The target is exodeoxyribonuclease 7 small subunit from Eubacteriales.

Target sequence: MNQQNKEIPVSELTFEESLKELENIVSRLESNNLTLDEALELFKRGISLSAHCSAMLDKAEGLIKILTQDRDKYEEMPFDPLEGETNGF

Starting minibinder sequence: MSPREKKLARLLQEEKDLVAQLKTMFAAIGAKFMEWGSTAAAWVANGKDPGLDKQKKVLMPQLKKMLKDIKKVNAEFQGVLKKIGRVMQ

Here is the predicted structure of the unmutated complex.
């Protein structure tokens, strides 16, 4: 049952869930108990998880940049960064 | 700036640096997963060539090291996030 939940789309995983799944993938690959087909599926999922984590970090980097730059510029103004955002992060 | 604001600014800079480092590391491990998958596909397509099998096996220790390094930096990152959370409460 928990093995079938590993087929959950990568896009639905949080950052910590994705990192935990990467750890699980590497541990399983190390065990040498896998067929080639099973190993290939795990490597494909590893690629997807790595890209997903990088994308979440891209969003976080953008937000940090806005918060540090806008805070320095708008320190005197009561500005809510989420109020004016068109994309709503 | 107040002492609280100075502490927050320092923590946000630490967060920014760790995010950039993690992005680089995830890009590298993603590329390594892709390299393994391409090598494995070529291995099958070329009659399970022993030279390609050897290349495939060399990549596994590299994946393990990259993941270990990511876990270490992520532990630092999570620590910074906790400190930011405390300052903002």
């Amino acid at each position: 049952m928990n093995q079938q939940n590993k087929e959950i789309p990568v896009s639905e995983l949080t950052f910590e869930e994705s990192l935990k799944e990467l750890e699980n993938i590497v541990s399983r690959l190390e065990s040498n108990n896998l067929t080639l087909d099973e190993a290939l599926e795990l490597f494909k999922r590893g690629i997807s998880l790595s890209a997903h984590c990088s994308a979440m970090l891209d969003k976080a980097e953008g937000l940090i940049k806005i918060l540090t730059q806008d805070r320095d510029k708008y320190e005197e103004m009561p500005f809510d960064p989420l109020e004016g955002e068109t994309n709503g992060f | 700036m107040s002492p609280r604001e100075k502490k927050l600014a320092r923590l946000l800079q630490e967060e920014k640096d760790l995010v950039a480092q993690l992005k680089t590391m995830f890009a590298a491990i993603g590329a390594k997963f892709m390299e393994w998958g391409s090598t494995a596909a070529a291995w099958v397509a070329n009659g399970k060539d022993p030279g390609l099998d050897k290349q495939k096996k060399v990549l596994m220790p590299q994946l393990k090291k990259m993941l270990k390094d990511i876990k270490k930096v992520n532990a630092e990152f999570q620590g910074v996030l906790k400190k930011i959370g405390r300052v903002m409460q």

However plausible, the structures and binding effects described here are computed predictions, not measurements.

The first candidate carries K71->Y, at a position on the binder's second helix that rests against target E23. Predicted affinity is about maintained, and the starting design remains the parent sequence. The tyrosine packs against target L19 and E23 and hydrogen-bonds to the L19 backbone and to E23, but contacts lost elsewhere may offset these gains.

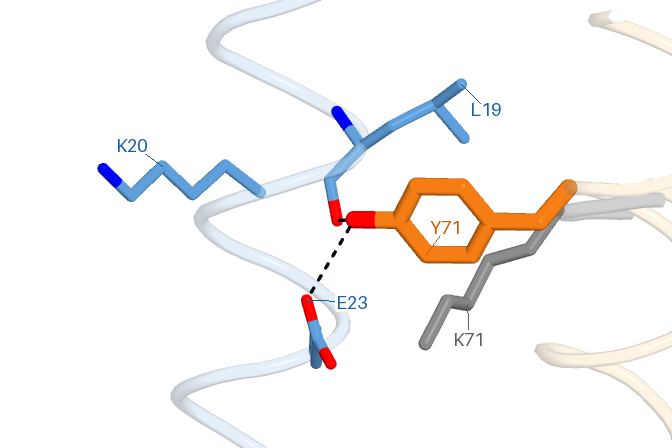
K71->Y beside target L19, K20 and E23, with the old side chain gray, the new one orange and target residues blue. In every panel, a dashed line is a polar contact in that particular model; the discussion ignores those that don't recur across predictions.

M60->I alters a second-helix methionine that touches target L29 and E30. There is reason to expect stronger binding, and the mutation is carried forward. Isoleucine keeps both contacts, while binder K56 gains a hydrogen bond to the backbone of target S31 and binder L63 meets target V26. The shorter, stiffer side chain may help its neighbors settle against the target.

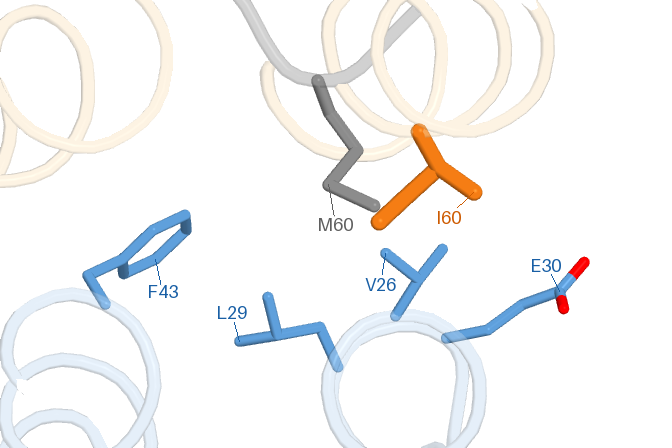
M60->I with target V26, L29, E30 and F43.

F26->G removes a first-helix ring lying among target F15, L19, L22, C53 and L57. This form is predicted to grip the target far less tightly and is dropped. No reliable bound arrangement emerges; glycine probably leaves a hydrophobic patch uncovered and destabilizes the helix.

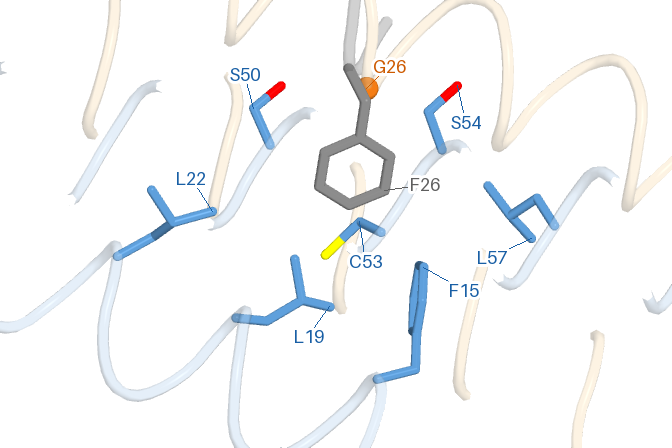
F26->G amid target F15, L19, L22, C53 and L57.

E15->L/F26->V replaces the same ring together with a first-helix glutamate that touches target I64. When introduced into the parent sequence, the pair improves predicted binding, and both are retained. Binder L15 still meets I64, while binder V26 contacts target F15, S50, C53, S54 and L57. Binder L8 and W43 also reach target Y74 and L36, respectively. Unlike glycine, valine seems to supply enough nonpolar surface, although neither mutation can be credited alone.

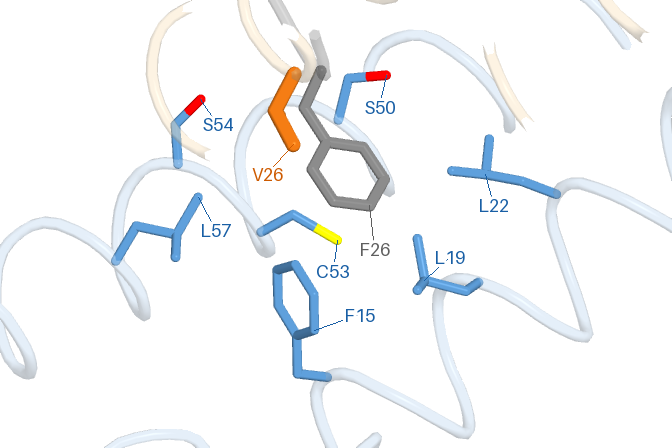
F26->V amid target F15, S50, C53, S54 and L57.

K56->N shortens a second-helix lysine that lies against target L29 and hydrogen-bonds to the backbone of L29 and S31. Predicted affinity worsens, so lysine stays. Asparagine makes no lasting target contact, probably because it cannot span the distance to those backbone groups.

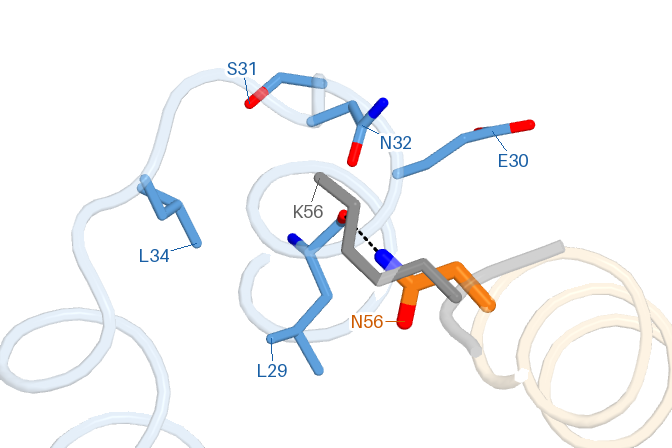
K56->N near target L29, E30, S31 and N32.

F33->R changes a first-helix ring surrounded by target L22, I25, F43, G46 and I47. Much weaker binding is to be expected, and the candidate is set aside. The complex cannot be modelled with confidence, but burying a charge among these nonpolar residues is likely to be costly.

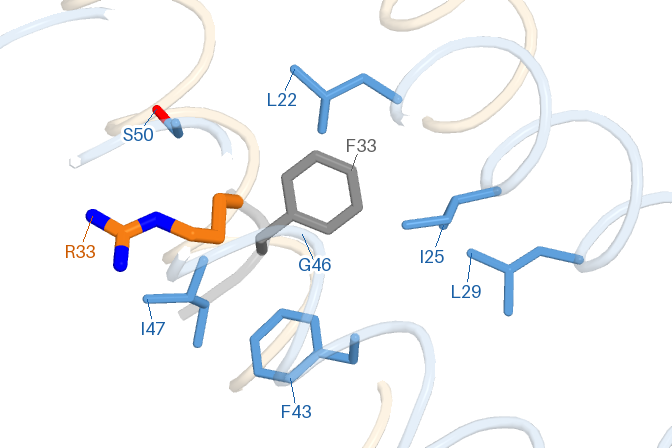
F33->R with target L22, I25, F43, G46 and I47.

W43->V trims a first-helix tryptophan that leans on target L36. The valine form holds the target less tightly in the prediction and is not kept. It only grazes L36, suggesting that this contact needs a longer reach; a new contact between binder W36 and target A39 apparently does not compensate.

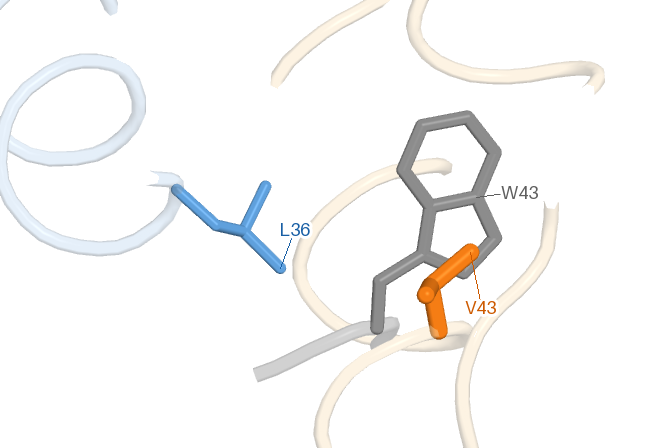
W43->V opposite target L36.

L22->W/F33->Y enlarges a first-helix leucine touching target L57 and adds a hydroxyl to the ring beside target F43, G46 and I47. Together, the mutations severely impair predicted binding, and the parent sequence stands. With no dependable model of the complex, the cause is uncertain: the tryptophan may be too bulky, the hydroxyl may be buried without a partner, or both.

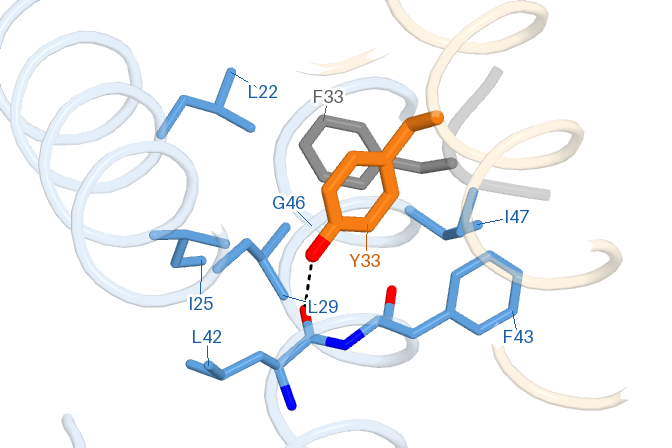
F33->Y with target L22, I25, F43, G46 and I47.

I29->Y/F77->V changes a first-helix isoleucine that just brushes target S50 and a second-helix phenylalanine resting on target P81 and L82. Computed affinity worsens greatly, and neither mutation is kept. The binder has no trustworthy placement, so contacts cannot show which change is responsible.

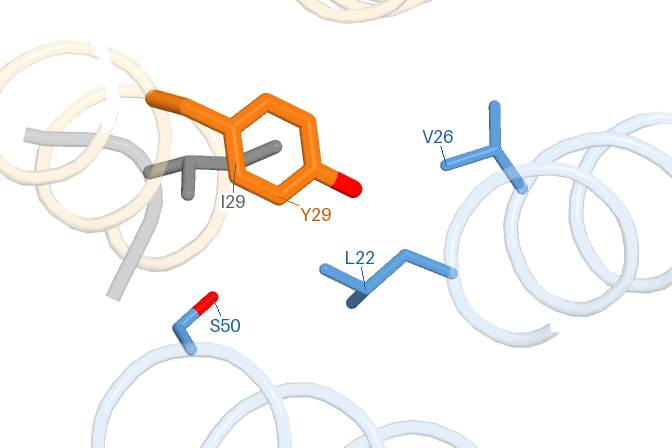
I29->Y facing target L22, V26 and S50.

F77->R changes only the ring on target P81 and L82. There is reason to expect that this makes binding stronger, and it joins the parent sequence. Arginine still touches L82 and forms salt bridges with target E16 and D80. Binder Q78 also hydrogen-bonds to E16, and binder E5 pairs with target R71. A long, positive side chain appears to suit these acidic surroundings.

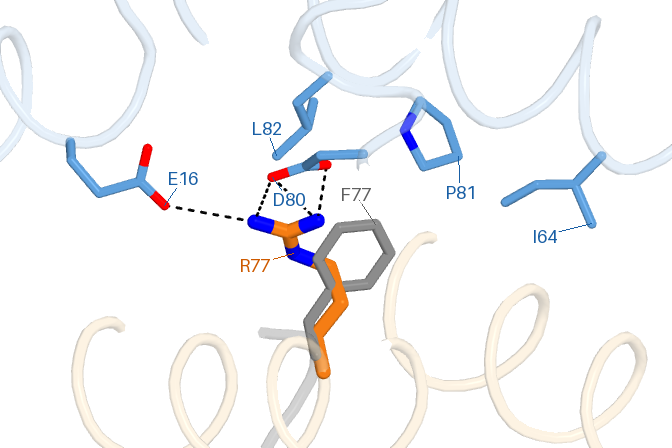
F77->R near target E16, D80, P81 and L82.

I29->F places a ring at the position that skims target S50. This form is predicted to grip the target more tightly and becomes the parent sequence. The ring packs against target L22 and V26, while binder F33 gains target L29 and binder I70 gains target F15. Fuller hydrophobic packing probably outweighs a few losses, including the salt bridge to target R71. The earlier tyrosine came with a second mutation, so its hydroxyl cannot be singled out as the difference.

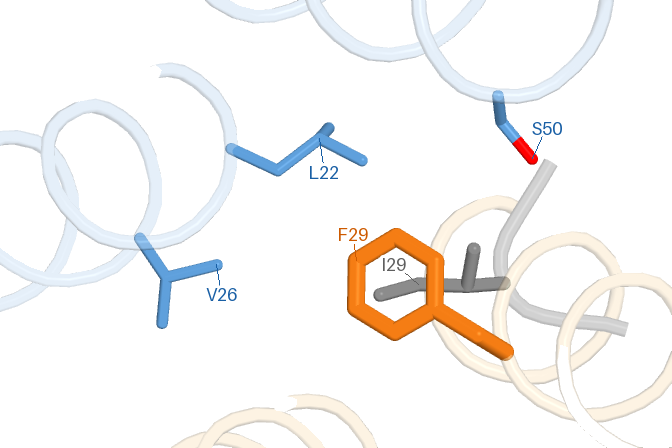
I29->F facing target L22, V26 and S50.

L12->Q/R77->M replaces a first-helix leucine on target T68 and the arginine, now paired with target E16 alone. In this binder, the pair sharply impairs modelled binding and is discarded. Glutamine still touches T68, whereas methionine trades the salt bridge for contact with target F89, and binder V19 loses target L57. The missing charge is a plausible cause, though this candidate does not isolate it.

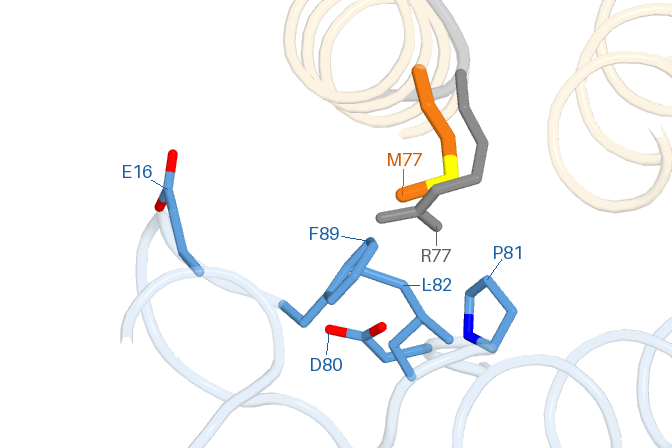
R77->M with target E16, D80, L82 and F89.

L12->F/L67->F enlarges the leucine on target T68 and a second-helix leucine on target L22 and E23. Predicted affinity declines, and both leucines stay. The rings keep those contacts, with binder F12 adding target M77 and binder F67 adding target L19. However, binder V26 loses target F15 and S54, and binder L63 loses target V26, suggesting that the extra bulk disturbs packing elsewhere.

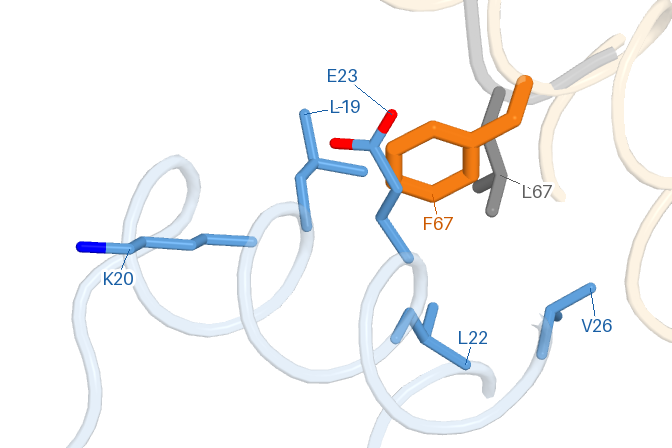
L67->F beside target L19, L22, E23 and V26.

R77->L substitutes a nonpolar side chain for the arginine paired with target E16. Binding is expected to be far weaker, so arginine remains. Leucine finds no stable partner, and binder Q78 also loses its hydrogen bond to E16. It seems to offer neither arginine's charge pairing nor the packing of the original phenylalanine.

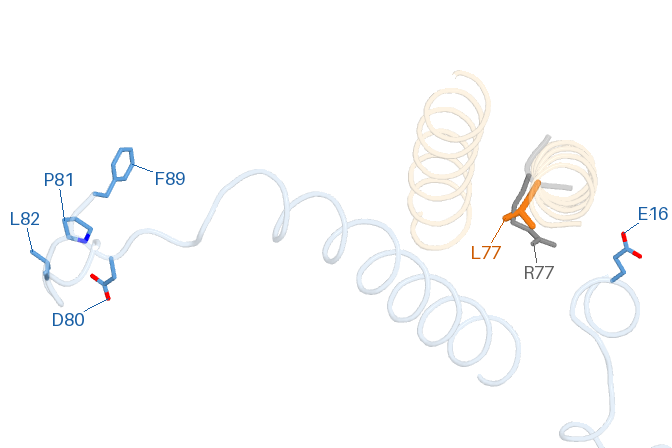
R77->L near target E16, D80, P81 and L82.

L15->E/N74->A restores the glutamate beside target I64 and trims a second-helix asparagine that touches target F15 and hydrogen-bonds to target E16. This form is predicted to grip about as tightly, leaving the parent sequence unchanged. The I64 and F15 contacts persist, but the hydrogen bond disappears, as does the salt bridge from binder R77 to E16. The contacts do not explain why these losses are tolerated, and they caution against treating that one bridge as essential.

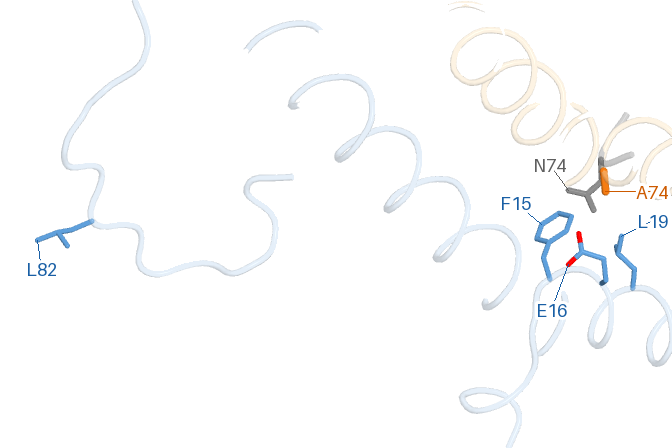
N74->A with target F15, E16, L19 and L82.

R77->M, this time alone, replaces the arginine bridging to target E16. When introduced into the parent sequence, it greatly impairs predicted binding and is not retained. Methionine holds no persistent contact, while binder V19 loses target L57 and binder V26 loses target F15. This mutation could therefore account for the result of L12->Q/R77->M, perhaps because positive charge near the acidic patch matters more than any particular bridge.

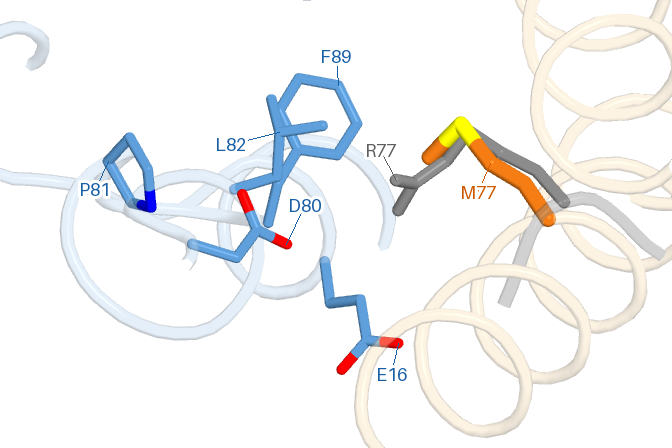
R77->M beside target E16, D80, P81, L82 and F89.

The best design overall carries E15->L/F26->V/I29->F/M60->I/F77->R. It is predicted to bind far better than the starting design, with a confidently modelled interface.

Final sequence: MSPREKKLARLLQELKDLVAQLKTMVAAFGAKFMEWGSTAAAWVANGKDPGLDKQKKVLIPQLKKMLKDIKKVNAERQGVLKKIGRVMQ

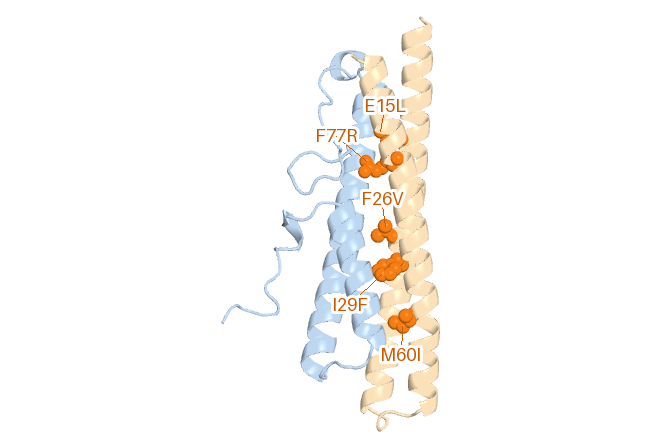
The final complex, with the target pale blue, the binder pale orange and side chains that differ from the start as orange spheres.

The predictions favor a binder that lays two helices across the target's hydrophobic helical surface. On the first, they favor phenylalanine at 33 against target L29, F43, G46 and I47, and phenylalanine at 29 against target L22 and V26. Position 26 suits a nonpolar side chain such as valine, facing target F15 and L57. On the second helix, isoleucine is preferred to methionine at 60, and arginine at 77, near target E16, is preferred to phenylalanine, leucine or methionine. Binder K23, K64 and K71 add salt bridges to target D58 and E61, E30, and E23, respectively, although tyrosine does about as well at 71. Binder W43 and K56 fare better than the shorter replacements tried, though neither is among the final contacts.

The predictions disfavor glycine at 26, arginine at 33 and aliphatic side chains at 77. Added bulk at 12, 22 or 67 and a hydroxyl on the rings at 29 or 33 also warrant caution, although that evidence comes only from paired mutations.